# Reading a nanobody interface on the HPt domain-containing protein of Candidatus Marinimicrobia

## The site around Phe11

Phe11 of the target is the landmark of this site: an aromatic side chain on a helix, with Ile14 and Phe55 close by and acidic residues around them. Asp8 and Glu10 lie on one side, Glu17 and Asp21 on the other. Lys25 supplies a positive charge, while Asn47, Asn51 and Ser54 add polar surface. The target is an HPt domain-containing protein from Candidatus Marinimicrobia; such domains typically relay phosphoryl groups in bacterial signalling.

Target sequence: MTEDYLNDPEFIIIRREYLDDLRAKAPENLASAQAGNFEPVRTFGHNLKGNGTSFGFQRISELGADIEKAAIEGAQDILLDRLPKLIEFLGEVTL

The binder is a nanobody, numbered sequentially along the chain shown rather than by an antibody scheme.

Starting binder sequence: QVQLQESGGGLVQPGGSLRLSCAASGTFISELLIGWYRQAPGKERELVASIFSPDFIKYAESVEGRFTISRDNVKNTLYLQMNSLKPEDTAMYYCRDFPHMSWGQGTQVTVSS

Folding the sequences together gives this model.
Amino acid sequence: MTEDYLNDPEFIIIRREYLDDLRAKAPENLASAQAGNFEPVRTFGHNLKGNGTSFGFQRISELGADIEKAAIEGAQDILLDRLPKLIEFLGEVTL
Amino acid sequence: QVQLQESGGGLVQPGGSLRLSCAASGTFISELLIGWYRQAPGKERELVASIFSPDFIKYAESVEGRFTISRDNVKNTLYLQMNSLKPEDTAMYYCRDFPHMSWGQGTQVTVSS
Repeated sequence: MTEDYLNDPEFIIIRREYLDDLRAKAPENLASAQAGNFEPVRTFGHNLKGNGTSFGFQRISELGADIEKAAIEGAQDILLDRLPKLIEFLGEVTL
Repeated sequence: QVQLQESGGGLVQPGGSLRLSCAASGTFISELLIGWYRQAPGKERELVASIFSPDFIKYAESVEGRFTISRDNVKNTLYLQMNSLKPEDTAMYYCRDFPHMSWGQGTQVTVSS
């Protein structure tokens, strides 16, 4: 297994779709965290943690781990810090 | 070495169904970023369906609602259930694993009246 696949033109298209999917979901998950509804946020964090590095985004996996843990613990203050950081990262990354 | 072997293609009438299989060896299918591609004569290869994680499944617009991608971790196999087949679905179908840059050999699907 190599990282050469991250620059494969066909996989770059998929990586863009992954980012667009997250750009749509992250604001929804911020709203859920603001409302105190942590279960969907826990699932979102879990998936970010598991997927980010595979698509070439270590930062997404790191934020996902923080988000999952905070949602499990009910740490709303951490969620309201980390989810905006994810949104900011998604706005900065380009492929 | 990751190896992928497609099967399940064949000749089918319009409106029929087929299920394609892609058996993986050399790794667990749950570790793969994997999907189905197809190439019709004279056309570019296109992504048909992918299952990169339980929460990131994608279908080409032309097959959405008719095809279902899934995997069976026990059998280490990726599936493509194809319903309501049309002549336009005629193509060589391939499974692909991106991290290992692996392709299967392909299985032919032919839909003709």

No one has measured binding here: the complexes and the effects of the substitutions are all computed by a structure prediction model.

In the starting complex, binder Leu33 in CDR1 rests against Phe11 and Ser54. From CDR2, Phe52 meets Ile14 and Phe55, Ser53 hydrogen-bonds to Asn51, Asp55 reaches Asn47, Asn51 and Lys25, and Phe56 covers Glu17, Tyr18, Asp21 and Phe55. From CDR3, Arg96 forms salt bridges with Asp8 and Glu10, Phe98 sits on Phe11 and Ile14, and Pro99 touches Met1 and Tyr5. This design is the first reference. Each step below changes the current reference, which is replaced only when a variant is predicted to be better.

## The CDR2 edge, facing Asn51 and Tyr18

The first step is S53T, in CDR2. Ser53 hydrogen-bonds to target Asn51. The substitution is predicted to be tolerated, with affinity about unchanged, and the reference stays as it is. Thr53 keeps the hydrogen bond and adds packing against Asn51, while binder Lys58 picks up a salt bridge with Glu17. Threonine retains serine's hydroxyl, which probably explains why so little changes.

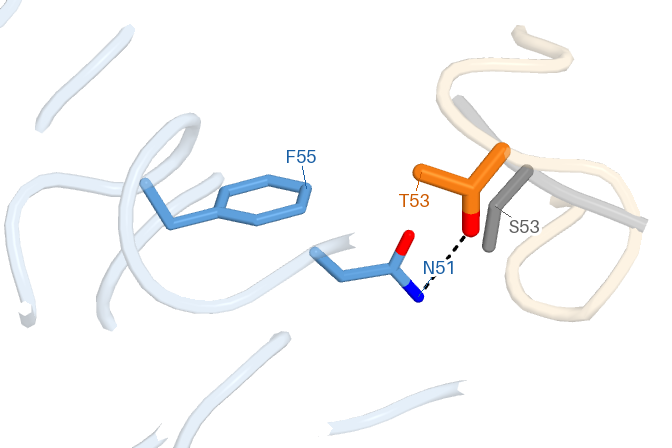
Close-up of S53T beside target Asn51 and Phe55, with the old side chain in gray, the new one in orange and the target's residues in blue. Throughout, dashed lines are the polar contacts of just the one model drawn; a bond that most other predictions lack is treated as absent in the text.

The next step is F56L. Phe56 lies across Glu17, Tyr18, Asp21 and Phe55 of the target. Predicted affinity falls, and the reference keeps its phenylalanine. The model gives no reliable placement for Leu56, so its contacts cannot be read. A plausible reason is that leucine, smaller and without a ring, covers less of this mixed surface.

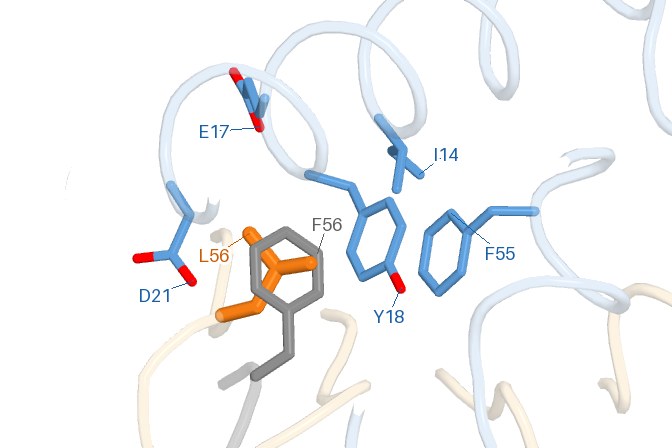
Close-up of F56L, with target residues Ile14, Glu17, Tyr18, Asp21 and Phe55.

The third step joins F56R + F98S + M101S. Phe56 has the contacts just described, Phe98 rests on Phe11 and Ile14, and Met101 in CDR3 only grazes Tyr5. The combination is predicted to be severely damaging and is dropped. None of the three new side chains is placed with confidence. All three substitutions replace an apolar side chain with a polar one, a likely handicap beside Phe11 and Ile14, but their separate shares are unknown.

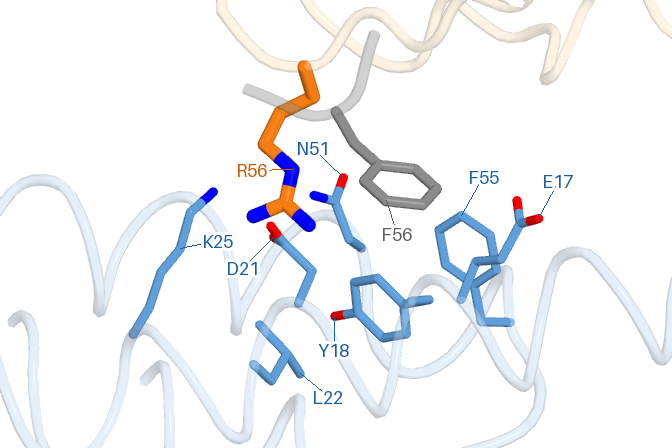
Close-up of F56R, laid onto the earlier design's pose, near target Glu17, Tyr18, Asp21, Leu22, Lys25, Asn51 and Phe55.

## The CDR3 tip, over Tyr5 and Phe11

P99I changes the CDR3 residue that touches Met1 and Tyr5. Here there is a predicted gain, and the variant becomes the reference. Ile99 keeps Tyr5 but no longer packs on Met1, so the contacts alone do not account for the improvement. Isoleucine's larger apolar side chain may simply suit the tyrosine ring better.

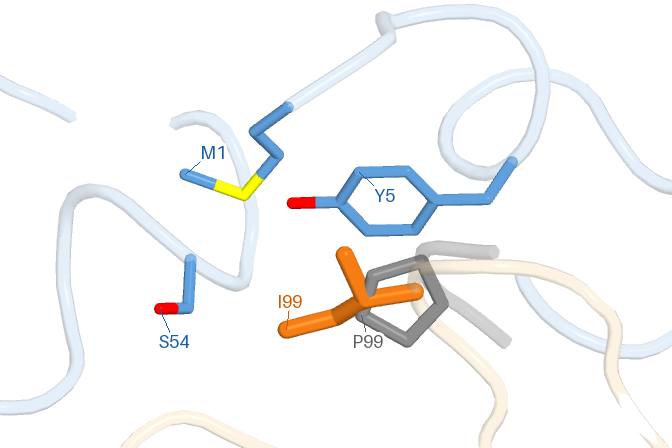
Close-up of P99I, with target Met1, Tyr5 and Ser54.

The following step combines F52I + F98Y + I99V. In the reference, Phe52 packs on Ile14 and Phe55, Phe98 on Phe11 and Ile14, and Ile99 on Tyr5. Predicted affinity rises again, and all three substitutions are carried forward. Ile52 now meets Glu17, Tyr18 and Phe55; Tyr98 holds Phe11 and Ile14 and adds Glu10; Val99 touches Met1 and Tyr5. There are costs too: Tyr37, Ser53 and Asp55 lose hydrogen bonds to Glu10, Asn51 and Asn47 respectively, and Asp55 comes near the like charge of Asp21. Tyrosine may help by keeping the ring while offering a polar group near Glu10, though the gain belongs to the set and cannot be assigned to one member.

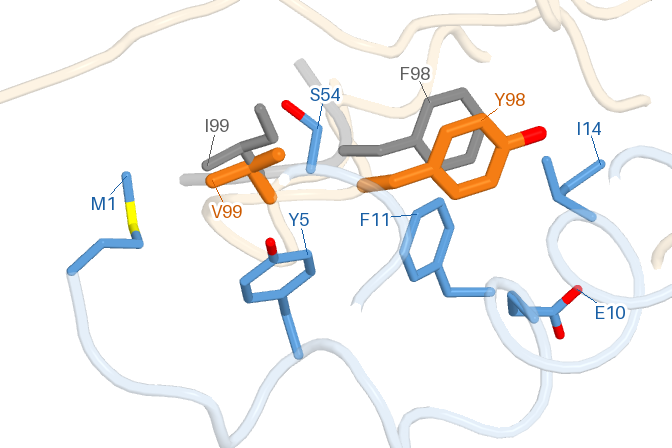
Close-up of F98Y and I99V, with target Met1, Tyr5, Glu10, Phe11, Ile14 and Ser54.

## The CDR2 turn, near Asn47 and Lys25

P54G acts on a proline that packs against target Asn47. Predicted affinity drops steeply, and Pro54 stays in the reference. Gly54 has no steady contact with the target, and the neighbours shift: Leu33 trades Phe55 for Tyr5, while Ile52 loses Glu17 and Tyr18. New hydrogen bonds from Tyr37 to Glu10 and from Ser53 to Ser54 do not make up for this in the prediction. Glycine has no side chain to pack and is more flexible than proline, which probably contributes to the loss.

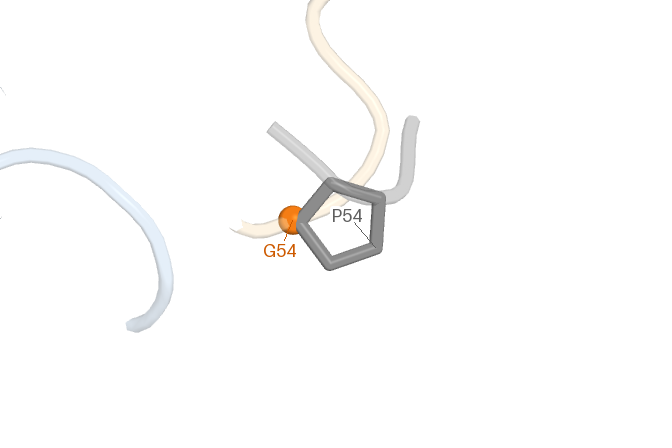
Close-up of P54G, with the old binder laid onto the new pose and no target residue close enough to be drawn.

D55S comes next. Asp55 forms a salt bridge with Lys25, its backbone hydrogen-bonds to the same lysine, and it sits near the like charge of Asp21. The substitution is predicted to be damaging, and the aspartate is kept. Ser55 packs on Asn47 and hydrogen-bonds to Asn51, but Leu33 leaves Phe55 and Ile52 gives up Glu17 and Tyr18 for Ile14. The simplest inference is that an uncharged serine cannot replace the salt bridge to Lys25.

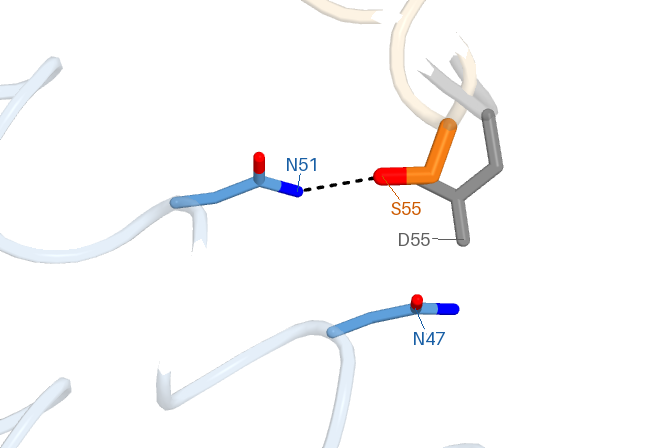
Close-up of D55S, with the old binder laid onto the new pose, near target Asn47 and Asn51.

A three-part step follows: L33Q + D55E + V99G. Leu33 packs on Phe11, Ser54 and Phe55; Asp55 engages Lys25 as before; Val99 covers Met1 and Tyr5. The result is a large predicted loss, and the reference is unchanged. None of the new residues has a dependable position. Glutamate preserves the negative charge, so losing charge cannot be the explanation; placing polar glutamine among apolar neighbours is one possible cause, but the step does not separate the three.

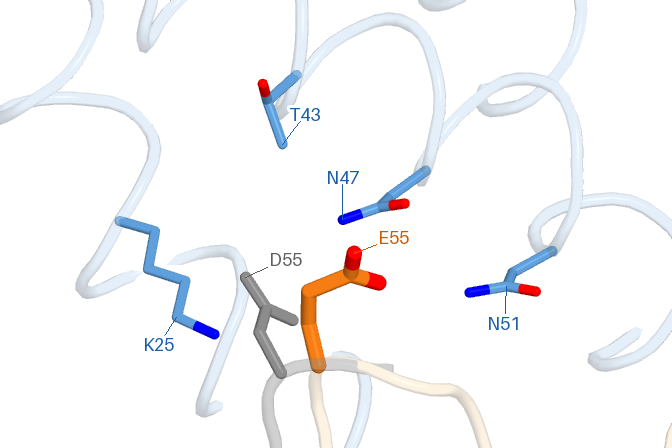
Close-up of D55E, laid onto the earlier design's pose, near target Lys25, Thr43, Asn47 and Asn51.

## The CDR2 centre and the acidic rim

I52T replaces the CDR2 side chain that packs on Glu17, Tyr18 and Phe55. It is predicted to be strongly damaging, and Ile52 remains. Thr52 keeps only Phe55. Phe56 gains Tyr18 and Phe55, and Tyr37 a hydrogen bond to Glu10, while Leu33 loses Phe55 and Asp55 its backbone hydrogen bond to Lys25. Threonine is similar in size to isoleucine but more polar, so the loss probably reflects a need for apolar character here.

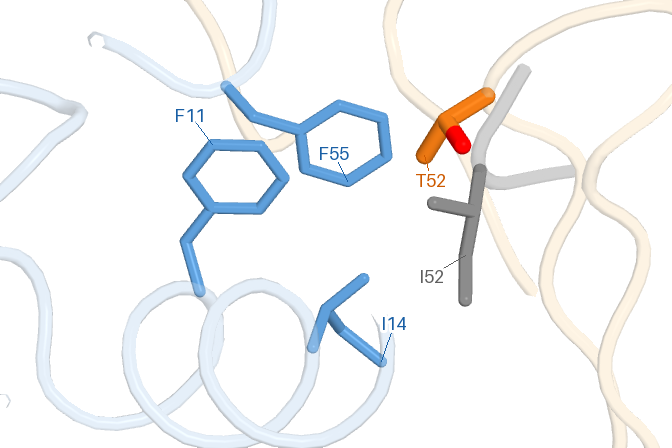
Close-up of I52T, with the old binder laid onto the new pose, near target Phe11, Ile14 and Phe55.

R96K tests the CDR3 residue whose arginine forms a salt bridge with Asp8. Predicted affinity is essentially level, so the reference keeps Arg96. Lys96 bridges both Asp8 and Glu10. Around it, Ile52 turns from Glu17 and Tyr18 to Ile14, Leu33 drops Phe55, and Ser53 and Asp55 hydrogen-bond to Asn51 and Asn47. Both side chains are positively charged, a likely reason that either suits this acidic corner.

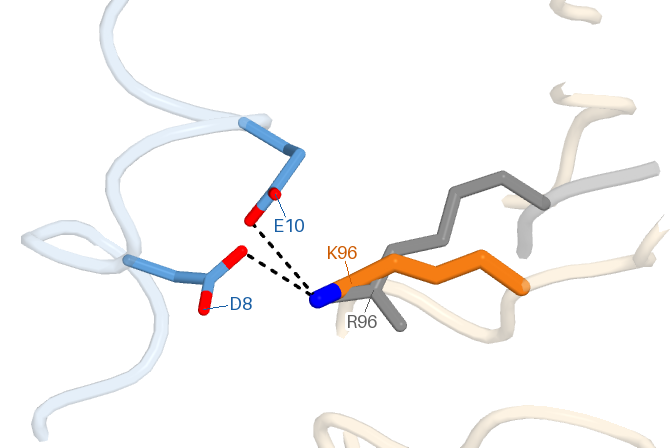
Close-up of R96K, with target Asp8 and Glu10.

K58L removes a lysine that packs on Glu17 and forms a salt bridge with it. The model again predicts no real change, and Lys58 is retained. Leu58 still packs on Glu17 without the salt bridge, and Ile52 gains Ile14. Leucine's apolar bulk may offset the missing charge.

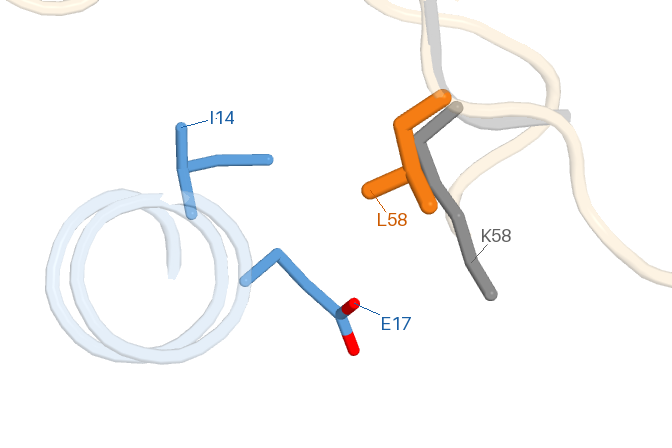
Close-up of K58L, with target Ile14 and Glu17.

K58D + Y98N + M101I changes that same lysine along with two CDR3 residues: Tyr98, which covers Glu10, Phe11 and Ile14, and Met101, which packs on Asp4, Tyr5 and Asp8. Predicted affinity falls sharply, and the set is discarded. The model is unsure where any of the new side chains sits. Aspartate would bring negative charge towards Glu17, a probable liability, but the loss of the Tyr98 ring is tangled up with it.

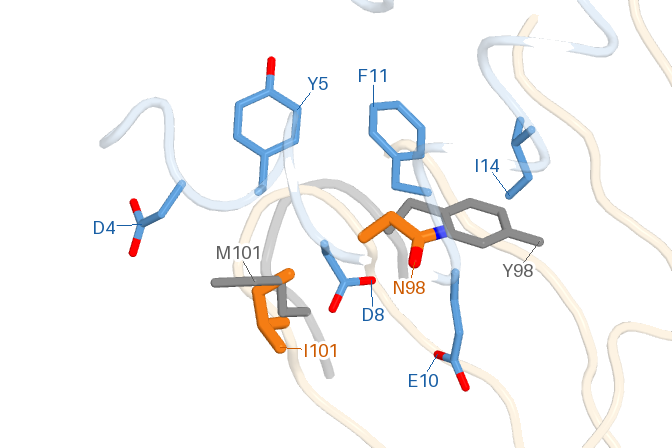
Close-up of Y98N and M101I, with target Asp4, Tyr5, Asp8, Glu10, Phe11 and Ile14.

K58N returns to the lysine alone, with its packing and salt bridge to Glu17. This time predicted affinity is lower, and Lys58 stays. Asn58 hydrogen-bonds to Glu17. Leu33 moves from Phe55 to Tyr5, Ile52 exchanges Glu17 and Tyr18 for Ile14, and Ser53 bonds to Asn51. Asparagine has neither lysine's charge nor leucine's apolar bulk, which may be why it fares worse than either.

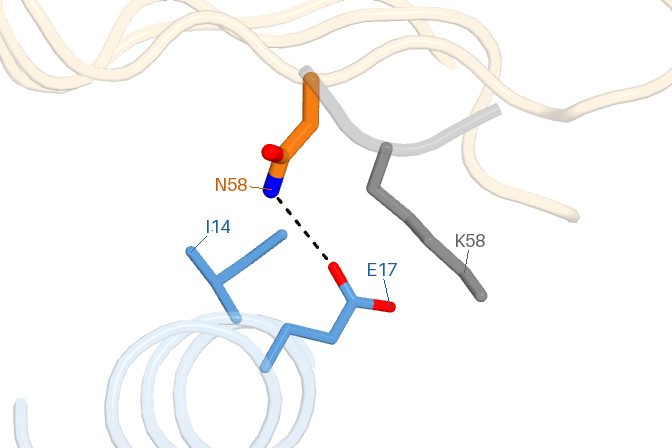
Close-up of K58N, with target Ile14 and Glu17.

## Three loops around Phe11

The next step, L33I + F56L + R96K, touches every CDR. Leu33 packs on Phe11, Ser54 and Phe55; Phe56 on Glu17 and Asp21; Arg96 pairs with Asp8. Together they bring a predicted gain, and this triple variant becomes the reference. Ile33 keeps Phe11 and Phe55, Leu56 keeps only Asp21, Lys96 reaches both Asp8 and Glu10, and Ile52 adds Ile14. These contacts are rearranged more than enlarged and do not explain the gain. Alone and in earlier references, R96K was neutral and F56L unfavourable, so the benefit may depend on the combination or on the changed surroundings.

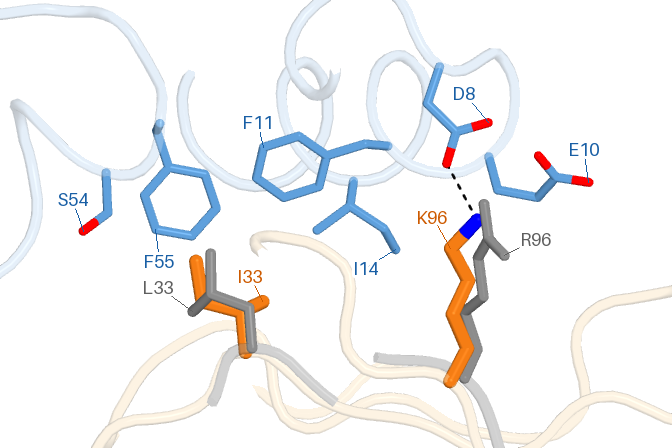
Close-up of L33I and R96K, with target Asp8, Glu10, Phe11, Ile14, Ser54 and Phe55.

D55Y + L56H + Y98R follows. Asp55 now makes only marginal contact with Lys25 and Asn47, Leu56 packs on Asp21, and Tyr98 covers Glu10, Phe11 and Ile14. A large predicted loss results, and the reference stands. No new side chain is placed reliably. Arginine could in principle attract Glu10, but it lacks the aromatic ring that Tyr98 lays on Phe11 and Ile14; that may matter, though the other two substitutions could also be responsible.

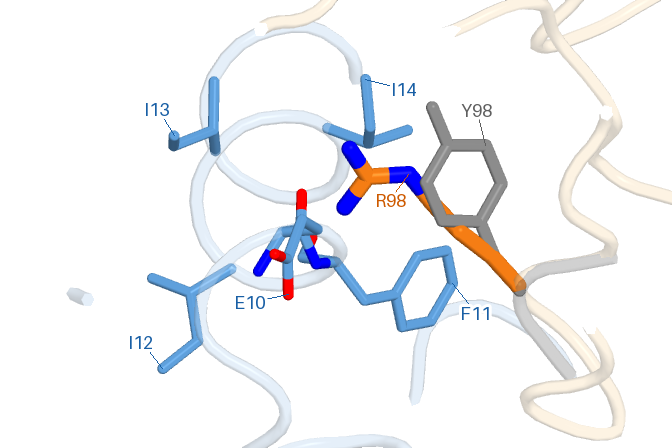
Close-up of Y98R, laid onto the earlier design's pose, near target Glu10, Phe11, Ile12, Ile13 and Ile14.

I52S + L56T + V99L alters Ile52, which packs on Ile14, Glu17, Tyr18 and Phe55, together with Leu56 on Asp21 and Val99 on Tyr5. The set is predicted to be highly damaging and is not kept. Ser52 retains only Phe55, Thr56 has slight contact with Asn51, and Leu99 still packs on Tyr5. The shrinkage at position 52, where serine is small and polar, is the likeliest contributor, though not an isolated one.

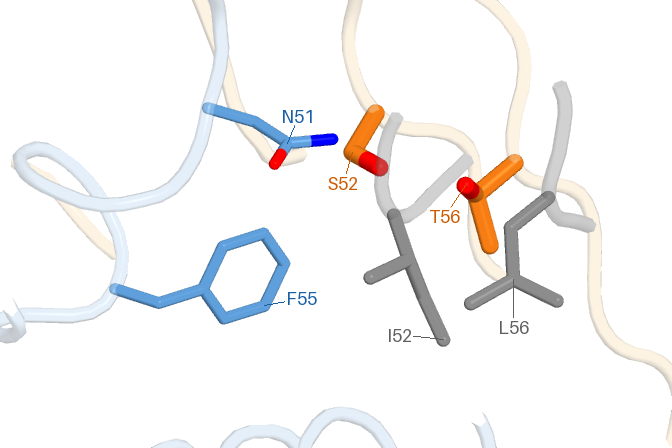
Close-up of I52S and L56T, with the old binder laid onto the new pose, near target Asn51 and Phe55.

## Position 53, between Tyr18 and Phe55

S53T is tried again, now in a changed setting where Ser53 makes only slight contact with Asn51. Predicted affinity rises, and Thr53 enters the reference. It packs on Tyr18 and Phe55, and Asp55 regains a hydrogen bond to Asn47. Threonine's extra methyl group probably favours the two aromatic residues, a contact absent when the same substitution was made in the starting design.

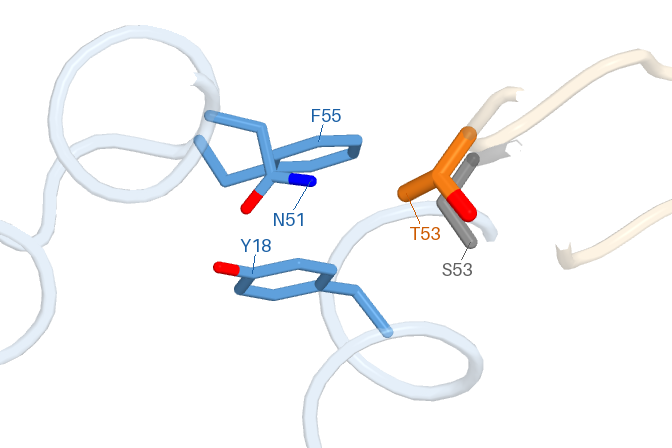
Close-up of S53T in the later design, with target Tyr18, Asn51 and Phe55.

## The finished interface

That variant is the overall best, with predicted affinity far higher than the starting design's. It differs from the start by L33I, F52I, S53T, F56L, R96K, F98Y and P99V.

Best binder sequence: QVQLQESGGGLVQPGGSLRLSCAASGTFISELIIGWYRQAPGKERELVASIITPDLIKYAESVEGRFTISRDNVKNTLYLQMNSLKPEDTAMYYCKDYVHMSWGQGTQVTVSS

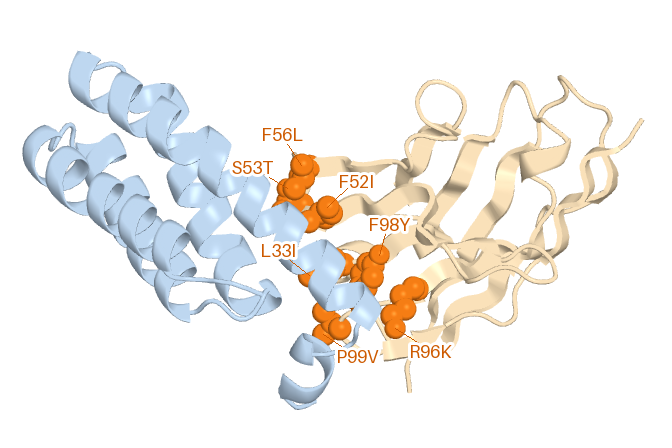
The whole final complex, with the target in pale blue, the binder in pale orange and the side chains that differ from the start as orange spheres.

## What this target wants from a binder

The predictions favor an apolar centre held by charged and polar contacts at its rim. Position 52 is the clearest case: isoleucine serves well against Ile14, Glu17 and Phe55, threonine alone is strongly unfavourable, and serine appears only in a failing set. At 33, leucine and isoleucine both suit Phe11 and Phe55, while glutamine is untested on its own. Position 98 appears to want an aromatic ring over Phe11 and Ile14; serine, asparagine and arginine all occur in poor combinations, so that lesson is strong in pattern but not isolated.

At 99, facing Tyr5, isoleucine improves on proline, and valine works within a successful set. Glycine and leucine appear only in sets that fail. Threonine at 53 pays off when it can reach Tyr18 and Phe55.

The rim calls for matched charge. Lysine or arginine at 96 answers Asp8, and lysine at 58 answers Glu17. Leucine is also tolerated at 58, asparagine is worse, and aspartate is best avoided on charge grounds, although it was never tested alone. Aspartate at 55 is preferred over serine, and glutamate or tyrosine there has no support so far.

Pro54 is worth keeping, since glycine alone costs a great deal in the prediction. Position 56 depends on context: phenylalanine beats leucine in the starting design, yet leucine belongs to the best one. Met101 is best left alone for now, because its replacements were tried only within failing sets. The most useful next tests would be single substitutions at 33, 56 and 98, followed by binding measurements.